A phenylalanine on one of the target's helices sits in the middle of the site, with a hydrophobic patch beside it and several glutamates around the rim. The target is an HdeA/HdeB family protein from Pontixanthobacter, possibly just one domain of it, and the binder is a 115-residue nanobody. Every structure and outcome here is computed, and none rests on a binding measurement.

Target sequence: MLNTFKYLPLVVAAAFAVPAAAQSDEEIYEGGVNCGALHSYISGALQDADEQAAGQAFESATRFFMLALVRNEETAENDMQKIVDSLIERIEGMESDTEIEEFIAAGIKRCEAFRESVAEEYDAIEFEDEAQEEPQAEE

Starting nanobody: EVQLVESGGGLVQTGDSLRLSCAASGSISSLKLMAWFRQAPGKQRELVARVMFADFAHYADFAKVRFTISRDTAKQTVYLQMSSLRPEDTAVYYCAVYSGRRAYWGQGTQVTVSS

Folding the sequences together gives this model.
């Protein structure tokens, strides 16, 4: 009987300090940069293997990034890049593909809870989508 | 007010390379998600590539081998390097910048690839 989630939970929680129910601008900023970084990593990792999934992850990363960006446009890019670099370093230090997969899955689950807590703003972010024409510059 | 200035289009031959530039100026200080689109005569506008800061880019399938999107954050400029151009790449190429609530578009630059 394989039970591996006991091995990872504390490390994942420490690595992704993402509030599950963000209410302040600071909490939303932190969720935005952390979840943006995670999904940016996922998008890059999938680009050659599954372009559609990479595109979906890129879209999610963009939405999370915008939550942070509108709150502090001076720091969001740098903070998110630092988190991506830290994710890469941590993942390179992991012993197995299973450990990596569980780490990523736990991060995704936490980012899903965060997304739900900010769903109104998250879902309102407009950018080019599948099946839709892009807005024209009309002003 | 945001202004996007596209440049680098023109008439080229099949097999040539071309680099498009899009520089942003004005009040939009968060030029962190930028994209290139194109629209060929009689076709719908389609994504070519988009980039969120540094190395995080996504490409349409037709572009992923021959085209490269990149940014110069100091200049708030995005580039589209196009290589091995084909007549099918003939289109007006548009730069777009997203602020999370609104897209801003340039007026486009014509790329024409003769056979």
């Amino acid at each position: 009987m394989l039970n591996t989630f006991k091995y990872l939970p504390l490390v994942v929680a420490a690595a992704f300090a993402v509030p599950a129910a963000a209410q302040s601008d600071e909490e939303i900023y932190e969720g935005g940069v952390n979840c943006g970084a995670l999904h940016s990593y996922i998008s890059g990792a999938l680009q050659d293997a599954d372009e559609q999934a990479a595109g979906q992850a890129f879209e999610s990363a963009t939405r999370f990034f915008m939550l942070a960006l509108v709150r502090n446009e001076e720091t969001a890019e740098n903070d998110m890049q630092k988190i991506v670099d830290s994710l890469i370093e941590r993942i390179e230090g992991m012993e197995s593909d299973t450990e990596i997969e569980e780490f990523i899955a736990a991060g995704i689950k936490r980012c899903e809870a965060f997304r739900e807590s900010v769903a109104e703003e998250y879902d309102a972010i407009e950018f080019e989508d599948e099946a839709q024409e892009e807005p024209q510059a009309e002003e | 007010e945001v202004q996007l200035v596209e440049s680098g289009g023109g008439l080229v031959q099949t097999g040539d390379s071309l680099r498009l530039s899009c520089a942003a100026s004005g009040s939009i200080s968060s030029l962190k998600l930028m994209a290139w689109f194109r629209q060929a005569p009689g076709k719908q506008r389609e994504l070519v590539a988009r980039v969120m800061f540094a190395d995080f880019a996504h490409y349409a399938d037709f572009a992923k081998v021959r085209f490269t999107i990149s940014r110069d954050t100091a200049k708030q400029t995005v580039y589209l390097q196009m290589s091995s151009l084909r007549p099918e790449d003939t289109a007006v190429y548009y730069c777009a910048v997203y602020s999370g609530r609104r897209a801003y578009w340039g007026q486009g630059t014509q790329v024409t690839v003769s056979s």

Numbering runs sequentially along each chain, not by an antibody scheme. The central phenylalanine is target Phe58, and in the starting model the binder's Leu33, Arg50, Met52 and His58 gather around it. CDR1 and CDR2 cover the helical face, while binder Tyr98 in CDR3 meets Phe127 in a target loop.

Round 1 tries K32V/L33M/R50W, and predicted affinity falls. In the starting design, CDR1 Lys32 forms a salt bridge with target Glu77, Leu33 rests against target Phe58, Thr62 and Met66, and CDR2 Arg50 pairs with target Glu128. The variant has no reliable placement. Removing two positive charges opposite an acidic surface may hurt, but the mutations cannot be judged separately.

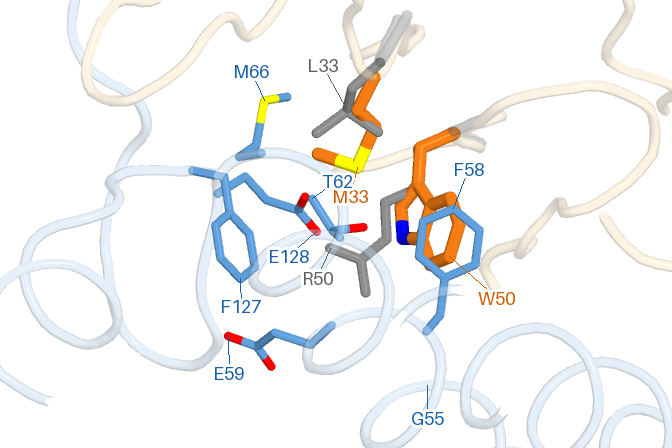
R50W and L33M, laid onto the earlier pose near target Phe58, Thr62, Met66 and Glu128, with old side chains gray, new ones orange and target residues blue. The close-ups each come from a single predicted structure, whose polar contacts are dashed; the text goes by what most predictions agree on, which may be fewer bonds.

In round 2, K32N/L33P/M52I ranks higher and becomes the best design so far. The pose shifts. Asn32 gives up the salt bridge and only grazes the target, so that ion pair appears dispensable. Pro33 keeps target Thr62 and Met66, while Ile52 in CDR2 retains Phe58, Ala61 and Phe65 and trades Met80 for Thr62. Binder Leu31 now reaches target Leu69, Arg50 reaches Phe127, and Lys64 hydrogen-bonds to the Gln47 backbone. Compact, less flexible side chains may seat the loops better, though the credit belongs to the set.

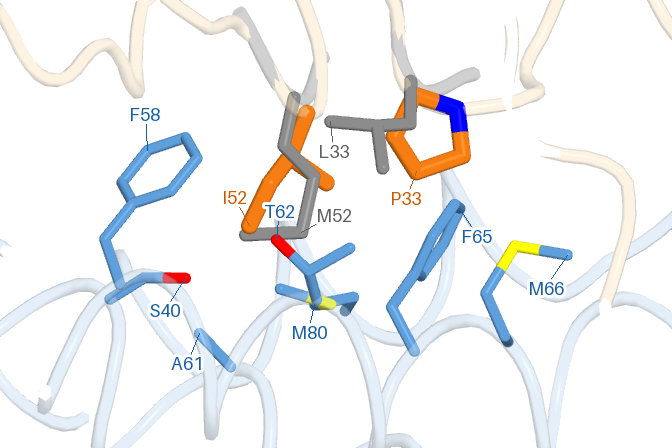
M52I and L33P among target Phe58, Ala61, Thr62, Phe65 and Met66.

Round 3 brings L31F/S99R, which is predicted to be deleterious. Binder Leu31 had lain against target Leu69 and Glu77, and CDR3 Ser99 had brushed Met66. The variant's binding mode is uncertain. Either larger side chain could crowd the helical face.

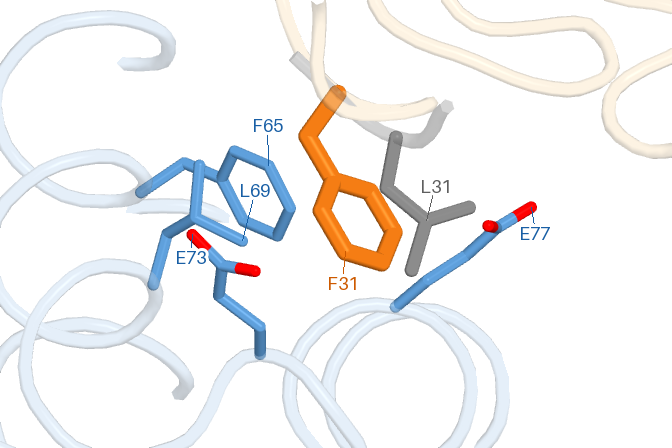
L31F beside target Phe65, Leu69, Glu73 and Glu77.

With Y98E in round 4, predicted affinity falls sharply. Binder Tyr98 had rested on target Phe127, and without it the model finds no dependable pose. Glutamate removes an aromatic partner and brings negative charge toward an already acidic loop, and both effects probably count against it.

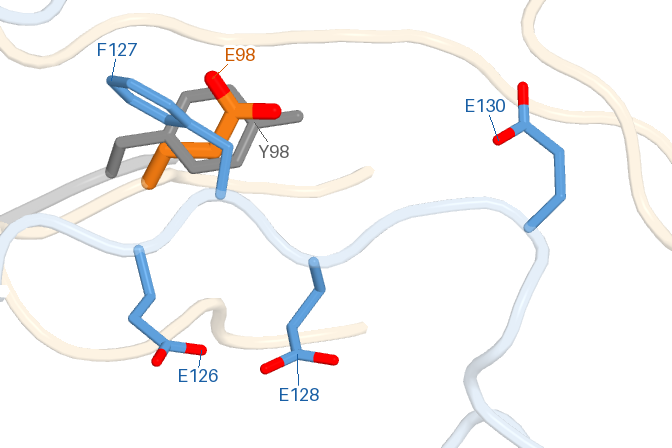
Y98E near target Glu126, Phe127, Glu128 and Glu130.

F56H/G100M, in round 5, ranks far lower. CDR2 Phe56 had covered target Ser40, Gln81 and Val84, while CDR3 Gly100 lay lightly against Met66, Ile125 and Glu126. The complex is no longer well defined. Histidine may be too polar for the first spot, or methionine too long for the second.

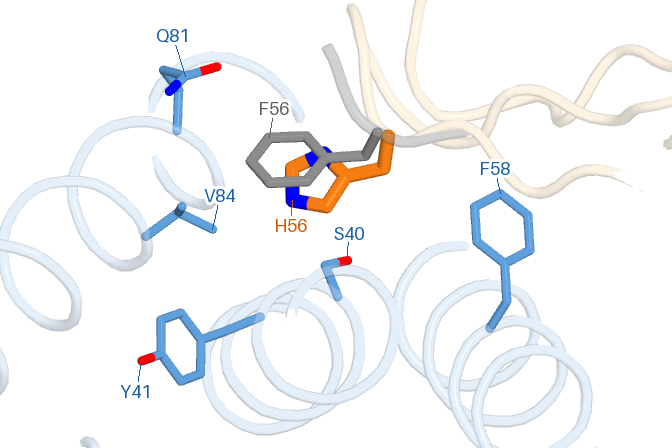
F56H, laid onto the earlier pose, with target Ser40, Gln81 and Val84.

Round 6 makes Y59H, and the predicted effect is strongly deleterious. Tyr59 in CDR2 had only skimmed target Gln47 and Glu51, yet the variant cannot be placed with confidence. Such light contacts do not explain the loss; the tyrosine may help support the binder's own structure.

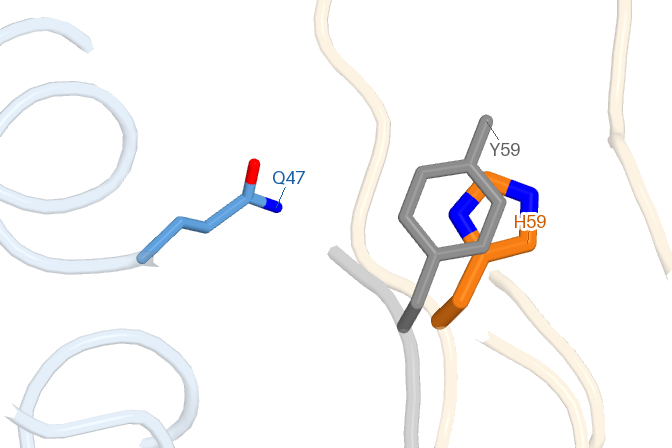
Y59H next to target Gln47.

In round 7, P33A lowers predicted affinity steeply. Binder Pro33 had nestled against target Thr62 and Met66, and no trustworthy pose emerges with alanine. Since leucine also made these contacts in the starting design, the position may need more nonpolar bulk than a methyl group, with proline's rigidity a possible extra benefit.

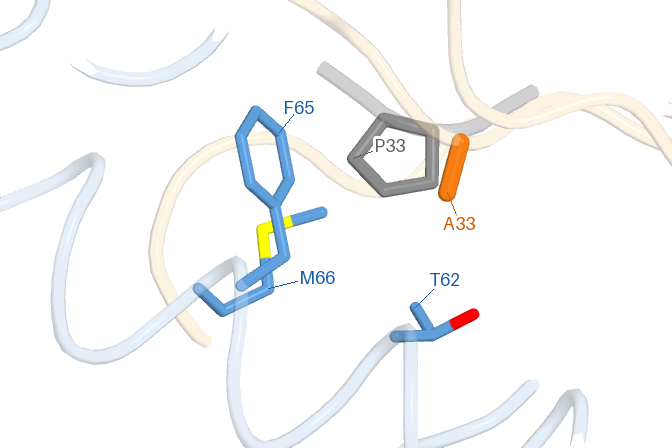
P33A facing target Thr62, Phe65 and Met66.

Round 8 tests A57S, which is predicted to be neutral, so the round 2 design stays. Ala57 in CDR2 had grazed target Gln47 and Phe58, and serine grazes only Phe58. A small hydroxyl at this edge seems to make little difference.

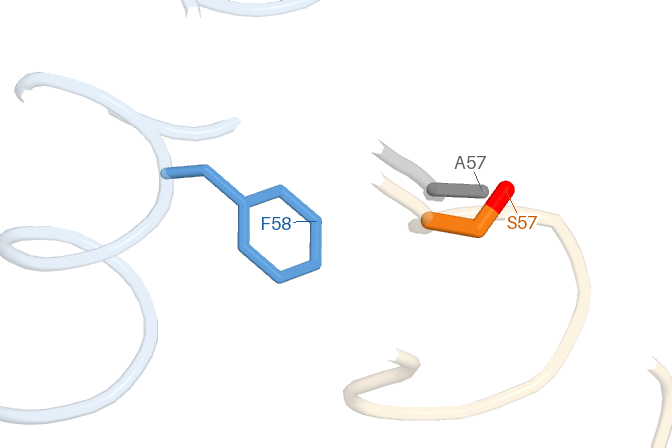
A57S beside target Phe58.

A103L follows in round 9; predicted affinity rises, and the mutation is kept. Ala103 in CDR3 had no consistent contact, whereas leucine just reaches target Glu126, Phe127 and Asp129. Elsewhere, binder Arg50 gains a salt bridge with target Glu59 and His58 meets target Ala54, while the Lys64 hydrogen bond disappears. The longer side chain may help engage the loop, though its contacts are faint and the benefit could be indirect.

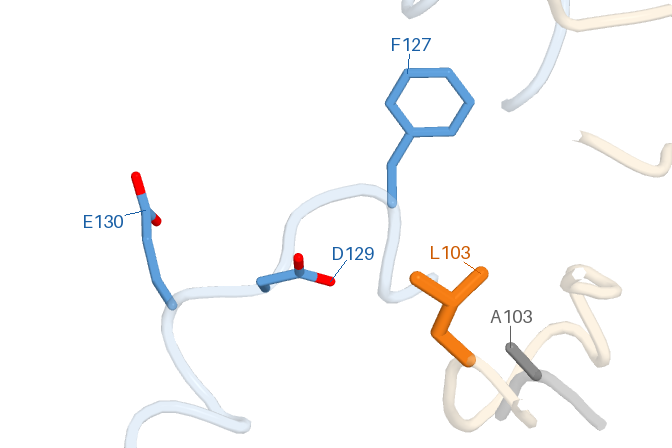
A103L near target Phe127, Asp129 and Glu130.

Round 10 introduces A57T, which is predicted to be beneficial and joins the best design so far. Like alanine, threonine only brushes target Phe58, so local contacts do not explain the gain. Further away, binder Leu103 settles against target Glu126 and forms a backbone hydrogen bond to it, framework Phe37 meets Glu128, and Arg50 loses its salt bridge with Glu59. Because serine was neutral, threonine's branched shape may matter more than its hydroxyl, perhaps by steadying the strand.

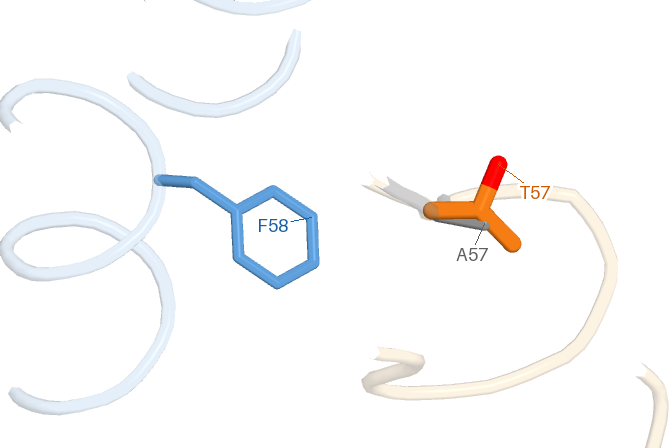
A57T beside target Phe58.

In round 11, R50T/F53W/R102A ranks much lower. Binder Arg50 had spanned target Phe58 and Phe127, CDR2 Phe53 had fitted against Phe65, Glu77 and Met80, and CDR3 Arg102 had grazed Glu126. The variant has no convincing pose. Lost positive charge, a shorter side chain at 50 and an oversized ring at 53 are all possible causes.

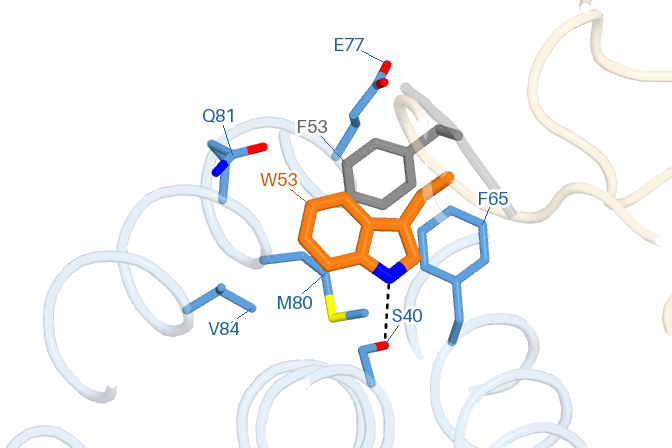
F53W among target Phe65, Glu77, Met80 and Gln81.

Round 12 combines T57A/H58N/L103A, and predicted affinity drops a long way. Binder His58 had hydrogen-bonded to target Glu51 and lain across Ala54, Gly55 and Phe58; asparagine keeps only Phe58. Ala57 still grazes that ring, but Ala103 lets go of the loop, and binder Phe37 loses Glu128. A restored salt bridge from Arg50 to target Glu59 and a backbone hydrogen bond from Asp61 to target Glu51 do not compensate. Two earlier gains are undone here, so H58N cannot take all the blame.

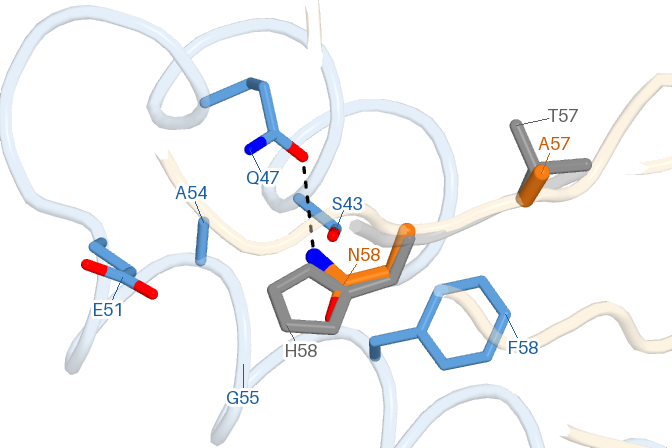
H58N and T57A with target Gln47, Glu51, Ala54, Gly55 and Phe58.

A54S/H58F/L103R, in round 13, is predicted to be highly deleterious. Binder Ala54 in CDR2 had only a glancing contact with target Gln81, and the variant's position on the target is unresolved. Phenylalanine cannot replace the hydrogen bond from binder His58 to target Glu51, and arginine may not reproduce the fit of Leu103 against Glu126 and Glu128. Neither explanation is tested alone.

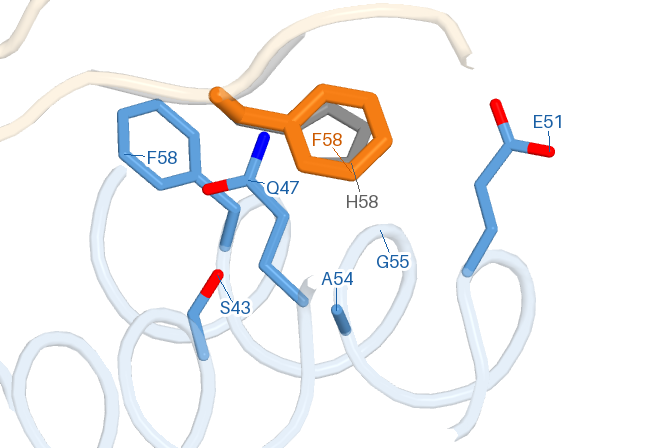
H58F near target Glu51, Ala54, Gly55 and Phe58.

Round 14 tries R50L/R102Q, which ranks far lower. Binder Arg50 had touched target Phe58 and Phe127, with Arg102 at the fringe of Glu126, and the new model is too uncertain to read. Every variant lacking Arg50 has fared worse, which suggests that its reach and charge suit this aromatic, acidic spot, although it is never mutated alone.

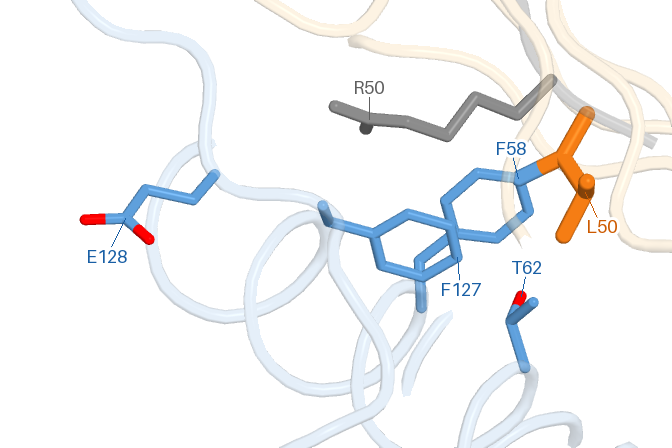
R50L amid target Phe58, Thr62, Phe127 and Glu128.

With G100A/L103M in round 15, predicted affinity rises, and both mutations are carried forward. The pose shifts. Binder Gly100 had shared a backbone hydrogen bond with target Glu126, whereas Ala100 sits against Met66. Met103 leaves Glu126 and Glu128 for Phe127. In CDR1, Ser30 gains a hydrogen bond to target Glu77 and Leu31 adds Phe65 and Ala76. Binder Pro33 loses Met66, Phe37 loses Glu128, and Arg50 loses Phe127. The new nonpolar contacts plausibly outweigh these losses, but neither mutation is isolated.

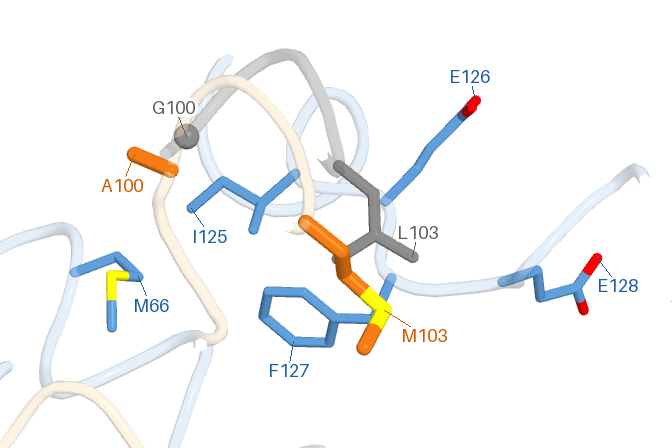
L103M and G100A with target Met66, Glu126, Phe127 and Glu128.

Round 16 makes F56P, and predicted affinity falls heavily. Binder Phe56 had lain against target Ser40, Met80 and Val84, and the proline variant yields no credible pose. Proline probably cannot cover that patch, and it may also distort CDR2.

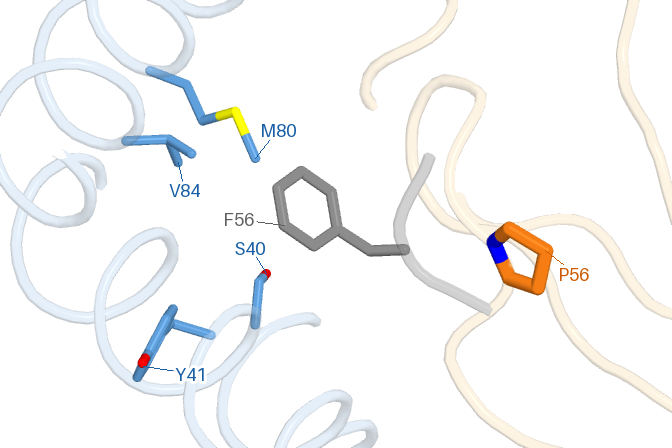
F56P, laid onto the earlier pose, with target Ser40, Met80 and Val84.

The best design overall comes from round 15 and carries K32N/L33P/M52I/A57T/G100A/A103M relative to the start. It ranks far higher than the starting nanobody, and its interface is predicted with confidence.

Final nanobody: EVQLVESGGGLVQTGDSLRLSCAASGSISSLNPMAWFRQAPGKQRELVARVIFADFTHYADFAKVRFTISRDTAKQTVYLQMSSLRPEDTAVYYCAVYSARRMYWGQGTQVTVSS

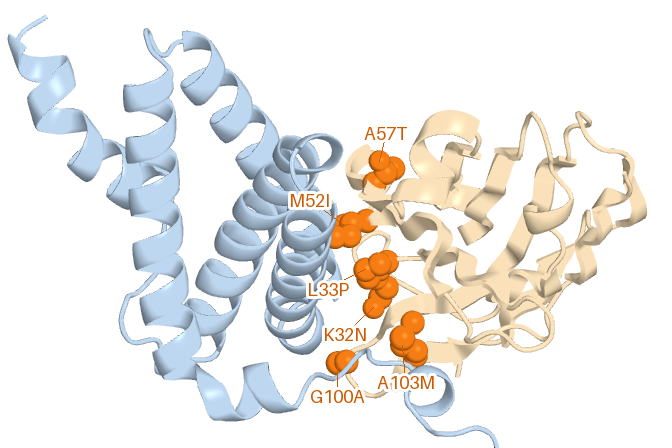
The whole final complex, with the target pale blue, the binder pale orange and side chains that differ from the start as orange spheres.

For this target, the predictions favor close nonpolar coverage of the helical face. Binder Pro33 and Ile52 cover target Phe58, Thr62 and Phe65 between them, Leu31 lies by Phe65, Leu69 and Met80, and Ala100 meets Met66. Aromatic side chains are favored at binder 56, against target Met80 and Val84, and at 98, against Phe127, where Met103 adds a nonpolar partner. Binder Phe53, Tyr59 and Thr57 are also worth keeping, although direct contacts do little to explain the single-mutation results at 57 and 59.

At the acidic rim, the models favor hydrogen-bond donors and positive charge: binder His58 for target Glu51, Arg50 for Glu59 and Ser30 for Glu77. The evidence for these is less direct, coming from combined mutations or contacts alone. The clearest changes to avoid are glutamate at binder 98, alanine at 33, proline at 56 and histidine at 59, each predicted to be strongly deleterious on its own.